The target is the bacterial nucleotide binding protein PINc.

Target sequence: MKVVLDTNVLVSGLLKAFSSAGTIVRMISAGSLTVVYDARIISEYRDVLHRPKFGFKPSEVEALLAQIKAEGITANVQPLQFALPDKDDEPFLEASLAEKAILVTGNKKHYTIPTNLNIQILSPSEFLNLWQRENN

Starting binder sequence: MTEEERRILGDDFYDIVSLFAKWDENSNGDLTKEQERILEEKWEEEFKRRAYYLKKAAEEAAKENQ

The predicted pose of the binder on its target:
């Protein structure tokens, strides 16, 4: 099962360990997810997760990023033919389209997409429910 | 890591996720402290077992290369 993770999922998961997002972070650490990424996505993960305001341990952040890269795949993306409200969200949608991966985000409303796109955009809890159904 | 070891880790992992989902039925993240403690112990055991199987596999590979 291939996924693209919006940065807010990693932030939320590291802030609240016993949540749907926190469970997704543990799935990454266990090597149980194929995370789709590119250089822009990894760069944003590193930039955001190291911000002092979150107080995350740098070694834990780097271990998480290393696991994503070790068990994941790099997307070869094409630019969107439309704009999202926040341009910084576009890499996640582009990667999801490139690999036909599920896009997991805490803010589904940020992804206002044309109705003709065949893409699954799920919350962390919706993703866990799907994962359980697919892995029963 | 052997195929059986991978299956054991996968089954236990699924059970931990299922337990969390049962306890977080309303998706509020409002688990009790006892529920959080139990999940923490189960996750720690899972990652310790994974580390053990990986270490065992590395030691077997080293012996075969003698």
């Amino acid at each position: 099962m291939k996924v693209v993770l919006d940065t807010n999922v990693l932030v939320s998961g590291l802030l609240k360990a016993f949540s749907s997002a926190g469970t997704i972070v543990r799935m990454i650490s266990a090597g149980s997810l194929t995370v789709v990424y590119d250089a822009r996505i990894i760069s944003e993960y590193r930039d955001v997760l190291h911000r002092p305001k979150f107080g995350f341990k740098p070694s834990e952040v780097e271990a998480l990023l290393a696991q994503i890269k070790a068990e994941g795949i790099t997307a070869n993306v094409q630019p969107l033919q439309f704009a999202l409200p926040d341009k910084d969200d576009e890499p996640f949608l582009e990667a999801s389209l490139a690999e036909k991966a599920i896009l997991v985000t805490g803010n589904k409303k940020h992804y206002t997409i044309p109705t003709n796109l065949n893409i699954q955009i799920l919350s962390p809890s919706e993703f866990l429910n799907l994962w359980q159904r697919e892995n029963n | 890591m052997t195929e059986e070891e991978r299956r054991i880790l996968g089954d236990d992992f699924y059970d931990i996720v299922s337990l969390f989902a049962k306890w977080d039925e309303n998706s509020n993240g409002d688990l009790t402290k006892e529920q959080e403690r139990i999940l923490e112990e189960k996750w720690e055991e899972e990652f310790k077992r994974r580390a053990y199987y990986l270490k065992k596999a590395a030691e077997e590979a080293a012996k075969e290369n003698q």

All structures here, and all verdicts on whether a mutation helps, harms or preserves binding, are computed rather than measured.

## Trial 1

The starting design is the first reference. Val17Glu/Ser18Arg alters its first helix, where Val17 rests against target Thr23 and Trp131, and Ser18 hydrogen-bonds to target Gln132. The variant is a far poorer predicted binder, with no reliable placement on the target. Burying a carboxylate in place of valine is probably costly, although the bulky arginine may contribute.

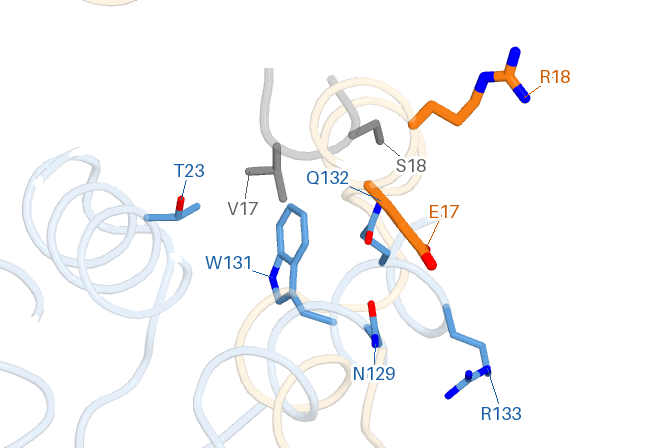
Val17Glu/Ser18Arg overlaid on the reference pose, with old side chains gray, new ones orange and target residues, including Thr23, Trp131 and Gln132, blue. In every panel, a dashed line is a polar contact in that particular model; only those that persist from model to model count as bonds in the text.

## Trial 2

Phe13Asp/Phe47Tyr changes two binder rings. Phe13 contacts target Arg26, Met27, Ala30 and Trp131, while Phe47 meets target Arg26, Ser29 and Ala30. The predicted effect is strongly negative, and the binding geometry becomes uncertain. Aspartate likely suits the largely nonpolar surroundings of position 13 poorly, but its effect cannot be separated from that of the tyrosine.

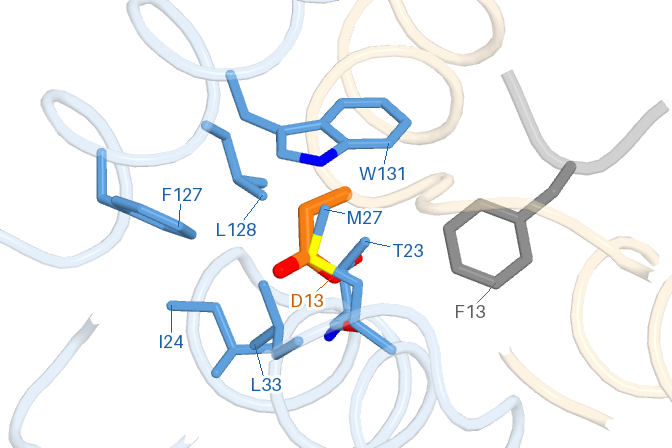
Phe13Asp overlaid on the reference pose, near target Met27 and Trp131.

## Trial 3

In Glu36Val/Arg50Val, both mutations fall in the binder's second helix. Glu36 lies against target Phe18, and Arg50 touches target Ala30 and hydrogen-bonds to its backbone. A much poorer predicted binder results, without a dependable pose. Valine cannot supply arginine's hydrogen bond, and two β-branched residues may also weaken the helix.

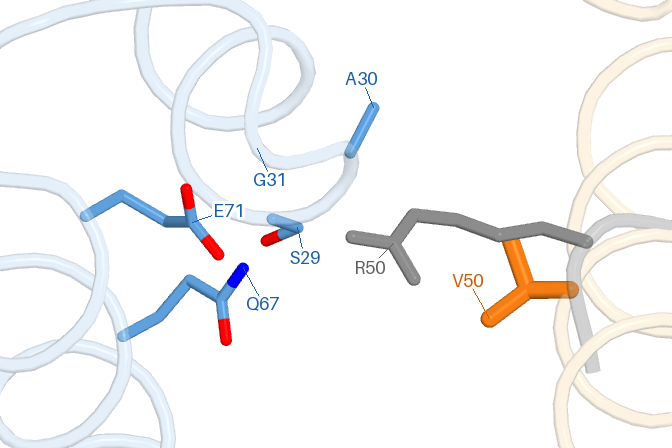
Arg50Val overlaid on the reference pose, near target Ala30 and Glu71.

## Trial 4

Gly29Tyr/Glu36Ile/Arg50Trp revisits those contacts with target Phe18 and Ala30 and also replaces a loop glycine whose backbone hydrogen-bonds to target Lys16. The predicted effect is large and negative. No convincing complex emerges. Bulk at position 50 may be no substitute for arginine's flexible reach, and tyrosine could distort the loop.

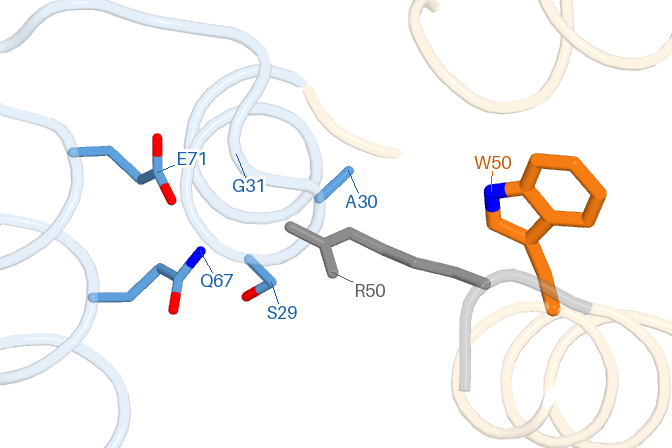
Arg50Trp overlaid on the reference pose, near target Ala30 and Glu71.

## Trial 5

Glu36Ile/Arg50His leaves the loop alone and changes only the binder residues touching target Phe18 and Ala30, respectively. This too is a far poorer predicted binder, and its contacts cannot be assigned. Histidine can donate a hydrogen bond but may be too short here. Because positions 36 and 50 have changed together each time, neither can be blamed alone.

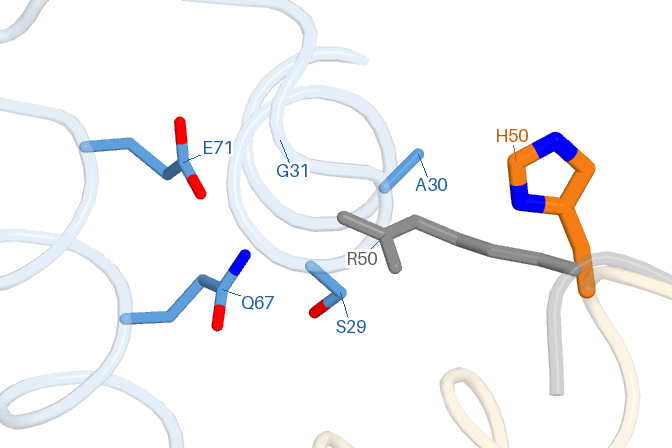
Arg50His overlaid on the reference pose, near target Ala30 and Glu71.

## Trial 6

The next variant is Asp24Leu/Asn28Gln/Glu40Asp. In the binder, Asp24 grazes target Ser20, the Asn28 backbone hydrogen-bonds to target Lys16, and Glu40 leans on target Phe18. The predicted effect is negative. The pose is too uncertain to show why, though shortening Glu40 could remove some of the hydrocarbon surface that meets the target's ring.

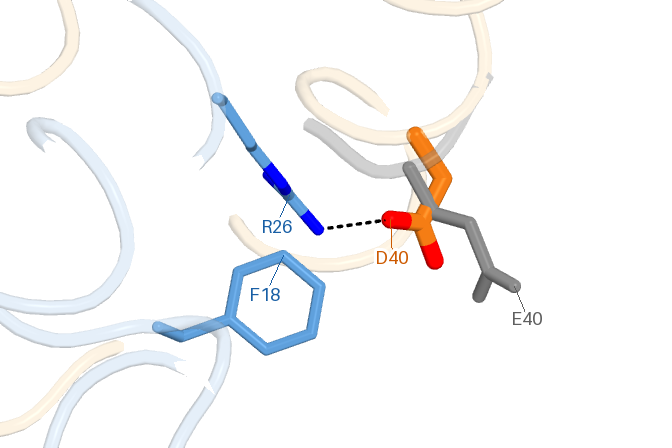
Glu40Asp with target Phe18 and Arg26.

## Trial 7

Asn28Lys/Leu31Ala is confined to the binder's loop, where Asn28 makes its backbone bond to target Lys16 and Leu31 lightly brushes target Phe18. The pair gives a much poorer predicted binder with no well-defined position on the target. The new lysine may repel target Lys16, or the loop may need leucine's bulk to hold its shape.

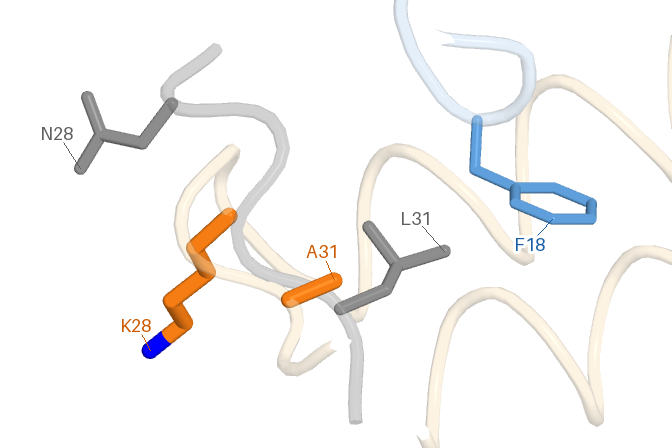
Asn28Lys/Leu31Ala overlaid on the reference pose, near target Phe18.

## Trial 8

Tyr14His/Ala21Leu returns to the first helix. Binder Tyr14 lies against target Trp131, Gln132, Asn135 and Asn136 and hydrogen-bonds to the Gln132 backbone, while Ala21 only just reaches Gln132. The variant is a better predicted binder and becomes the reference.

His14 preserves the tyrosine's contacts, and Leu21 now packs against target Leu128, Asn129 and Gln132. Filling space that alanine leaves open is a plausible source of the gain, although neither mutation is tested alone.

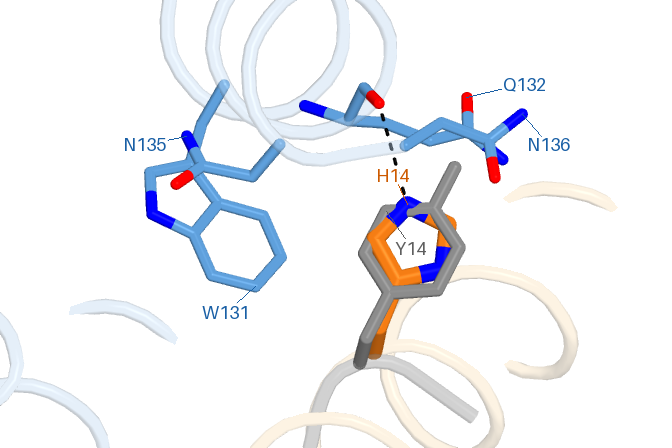
Tyr14His with target Trp131, Gln132, Asn135 and Asn136.

## Trial 9

Phe20Leu/Gly29Trp replaces a binder ring seated among target Phe18, Ser19, Ser20 and Leu128, along with the glycine whose backbone bonds to target Lys16. The predicted effect is strongly negative, leaving no trustworthy pose. Leucine may cover this patch less fully than a flat ring, and tryptophan may restrict a loop conformation that glycine allows.

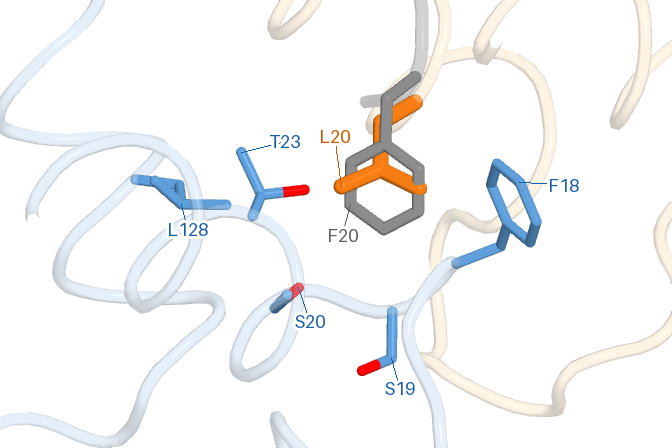
Phe20Leu with target Phe18, Ser19, Ser20 and Leu128.

## Trial 10

His14Tyr/Leu21Ile changes the histidine beside target Trp131, Gln132, Asn135 and Asn136 and the leucine against target Leu128, Asn129 and Gln132. The result is a poorer predicted binder.

Tyr14 keeps the packing but lacks the hydrogen bond to the target Gln132 backbone, and Ile21 misses target Asn129. Binder Phe13 also loses target Arg26, Met27 and Trp131, while Val17 gains target Met27. Since tyrosine makes that bond in the starting design, the β-branched isoleucine may be shifting how the helix sits.

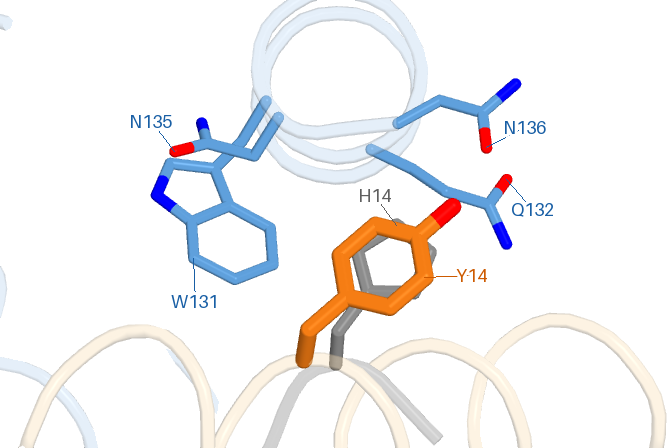
His14Tyr with target Trp131, Gln132, Asn135 and Asn136.

## Trial 11

Phe20Tyr/Glu36Lys/Phe47Val involves both binder helices. Phe20 and Glu36 share target Phe18 as a partner, and Phe47 covers target Arg26, Ser29 and Ala30. This combination is a far poorer predicted binder and cannot be placed reliably. A partly buried hydroxyl, a reversed charge and a missing ring are all possible causes.

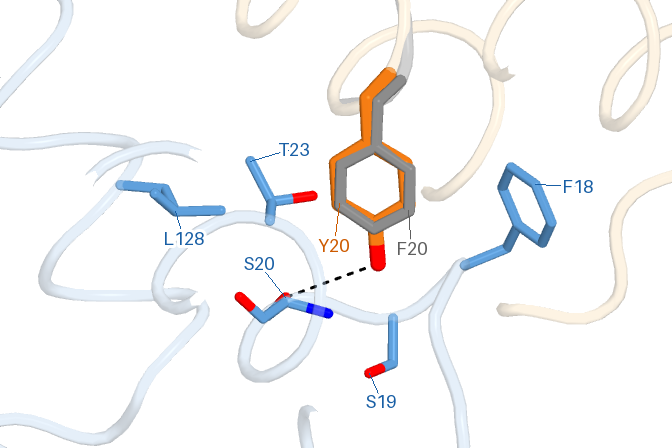
Phe20Tyr with target Phe18, Ser19, Ser20 and Leu128.

## Trial 12

Phe20Ala/Asp30Asn replaces the binder ring between target Phe18 and Leu128 and a loop aspartate that forms a salt bridge with target Lys16. The predicted effect is large and negative, and the new contacts are unresolved. Alanine probably leaves a gap, while neutral asparagine cannot maintain the ion pair.

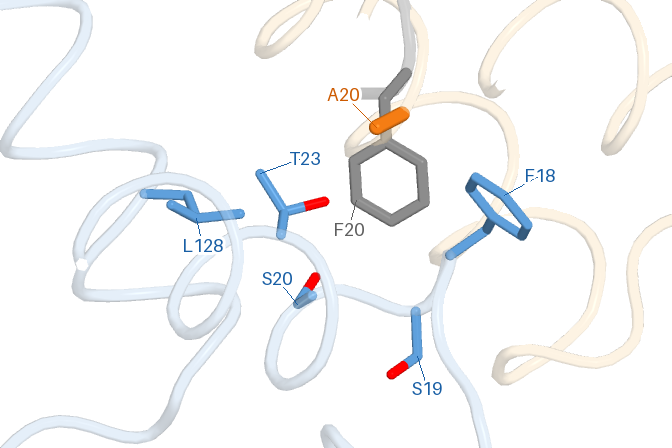
Phe20Ala with target Phe18, Ser19, Ser20 and Leu128.

## Trial 13

His14Leu/Phe20Leu/Gly29Thr alters the binder's contacts around target Trp131, Phe18 and Lys16, respectively. It yields a much poorer predicted binder with no credible pose. Every variant lacking binder Phe20 has fared badly, which suggests that this ring matters, although each carries other mutations too.

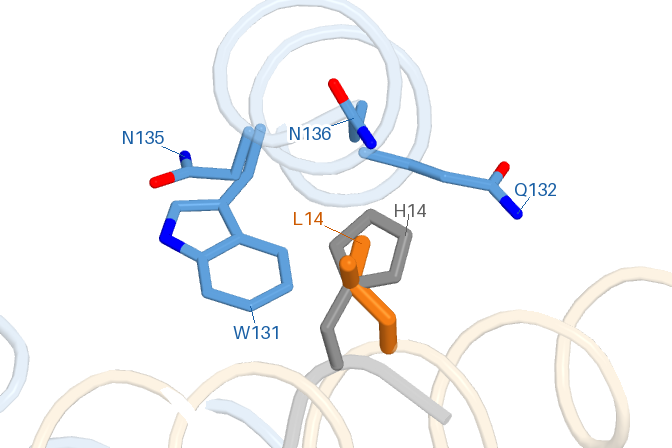
His14Leu with target Trp131, Gln132, Asn135 and Asn136.

## Trial 14

Glu36Asp/Phe47Ile keeps an acidic residue where the binder meets target Phe18 and a nonpolar one where it meets target Arg26, Ser29 and Ala30. The predicted effect is strongly negative. Without a reliable complex the reason is tentative, but reach and shape may count for more here than chemical class.

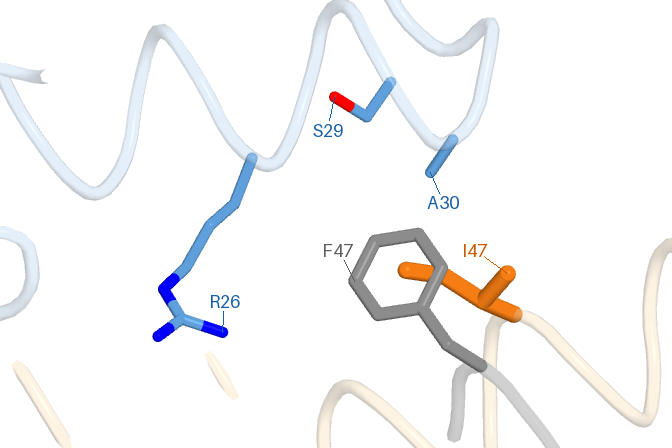
Phe47Ile with target Arg26, Ser29 and Ala30.

## Trial 15

Ser18Tyr/Glu36Leu/Trp43Asn replaces the serine bonded to target Gln132, the glutamate beside target Phe18 and the tryptophan against target Arg26. The variant is a far poorer predicted binder whose orientation is unclear. An indole offers arginine a broad, electron-rich face that asparagine lacks, which may explain part of the loss. Tyrosine could also crowd the serine's site.

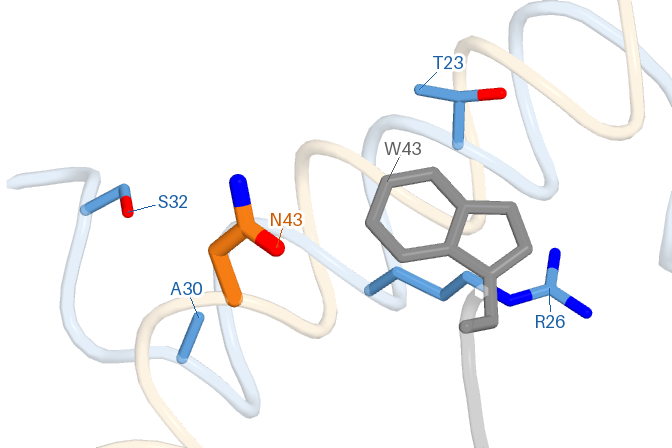
Trp43Asn overlaid on the reference pose, near target Thr23, Arg26 and Ala30.

## Trial 16

Phe13Val/His14Phe changes neighbors in the binder's first helix. Phe13 touches target Arg26, Met27, Ala30 and Trp131, while His14 touches target Trp131, Gln132, Asn135 and Asn136 and bonds to the Gln132 backbone. The predicted effect is strongly positive, and both mutations pass into the reference.

Val13 contacts only target Trp131, and Phe14 retains the histidine's packing without its hydrogen bond. Binder Val17 trades target Thr23 for Met27, Phe20 gains target Thr23, and Trp43 gains target Met27. Binder Gly29 loses its bond to target Lys16. A smaller residue at position 13 may let the surrounding side chains settle more snugly, though the new ring at 14 could share the credit.

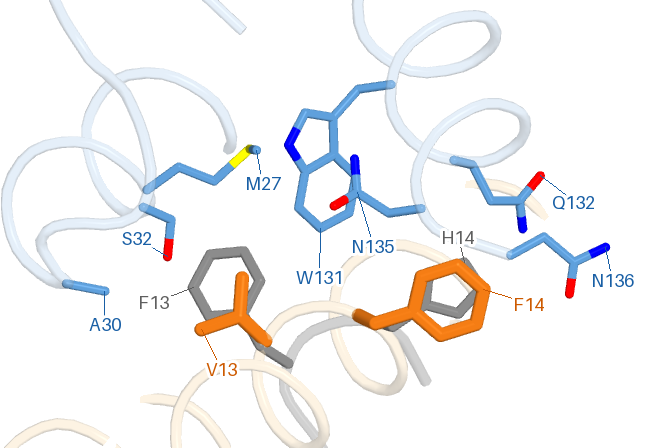
Phe13Val/His14Phe with target Met27, Ala30, Trp131 and Gln132.

## Trial 17

In Phe14Tyr/Asn26Glu/Asn28Gly, only binder Phe14 starts with substantial contacts, against target Trp131, Gln132, Asn135 and Asn136. Asn26 has no persistent partner on the target, and Asn28 skims target Lys16. A better predicted binder results and becomes the reference.

Tyr14 packs against the same residues, and neither Glu26 nor Gly28 holds a steady target contact, so the contacts do not explain the gain. Glutamate might stabilize the binder's helix, or glycine ease the adjoining turn.

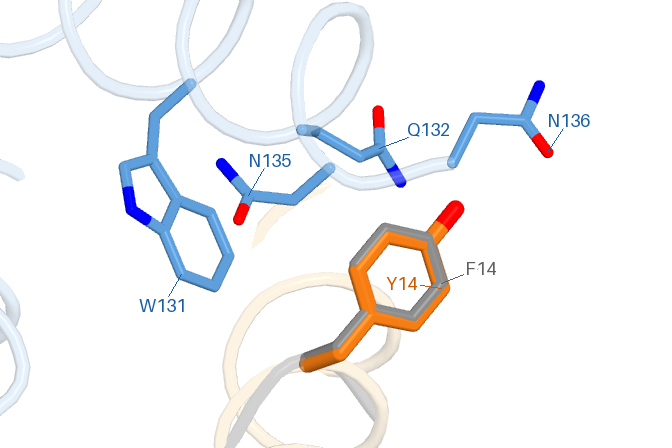
Phe14Tyr with target Trp131, Gln132, Asn135 and Asn136.

## Trial 18

Tyr14Phe/Leu21Asn removes the hydroxyl from the ring beside target Trp131 and replaces the leucine touching target Leu128, Asn129 and Gln132. The predicted effect is roughly neutral, so the reference stands.

Phe14 keeps the ring's contacts. Asn21 touches target Leu128 and hydrogen-bonds to its backbone and to target Gln132, against which binder Ser18 now also packs. These polar interactions may compensate for the lost leucine packing.

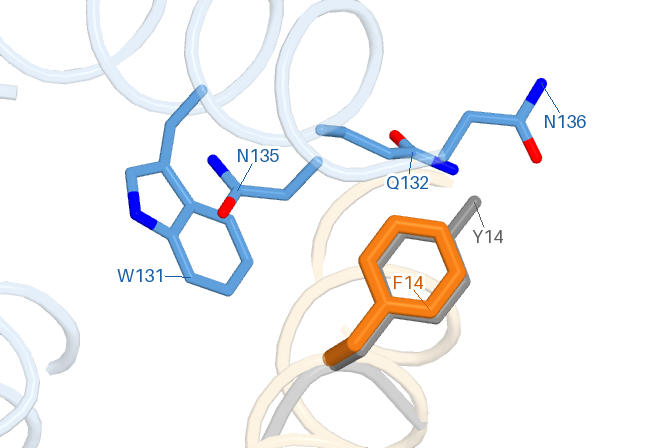
Tyr14Phe with target Trp131, Gln132, Asn135 and Asn136.

## The resulting design

The best design overall comes from trial 17 and is a far better predicted binder than the start. It carries Phe13Val/Ala21Leu/Asn26Glu/Asn28Gly, with position 14 back at tyrosine, and its interface is modelled with confidence.

Final binder sequence: MTEEERRILGDDVYDIVSLFLKWDEESGGDLTKEQERILEEKWEEEFKRRAYYLKKAAEEAAKENQ

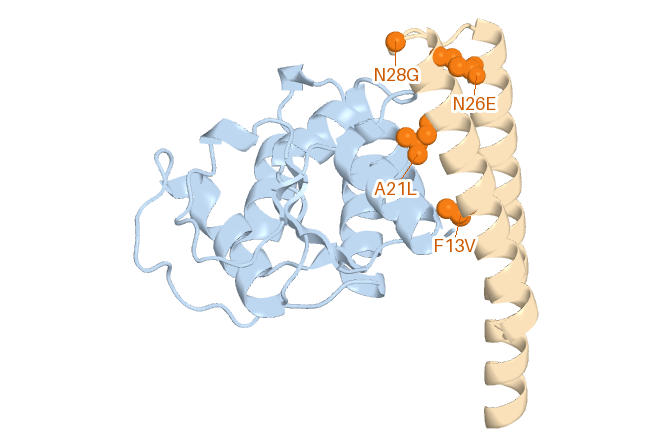
The whole final complex, with the target pale blue, the binder pale orange and side chains that differ from the start as orange spheres.

On the binder's first helix, the predictions favor compact nonpolar residues at 13 and 17 against target Trp131, with an aromatic ring beside them at 14. They favor keeping Ser18 for its hydrogen bond to target Gln132, and Phe20 between target Phe18 and Leu128. Position 21 appears to benefit from reaching target Leu128 and Gln132, through either leucine's packing or asparagine's hydrogen bonds.

On the second helix, they favor retaining Glu36, Leu39 and Glu40 around target Phe18, and the broad rings of Trp43 and Phe47 against target Arg26 and its neighbors. Binder Arg50 supplies a long, positive side chain that bonds to the backbone of target Ala30 and, in the final model, forms a salt bridge with target Glu71.

The predictions disfavor variants with negative charge at binder positions 13 or 17, replacements for Phe20 or Arg50, smaller residues at 43 or 47, or larger ones at Gly29. Because every trial combines mutations, these preferences for individual positions remain inferences.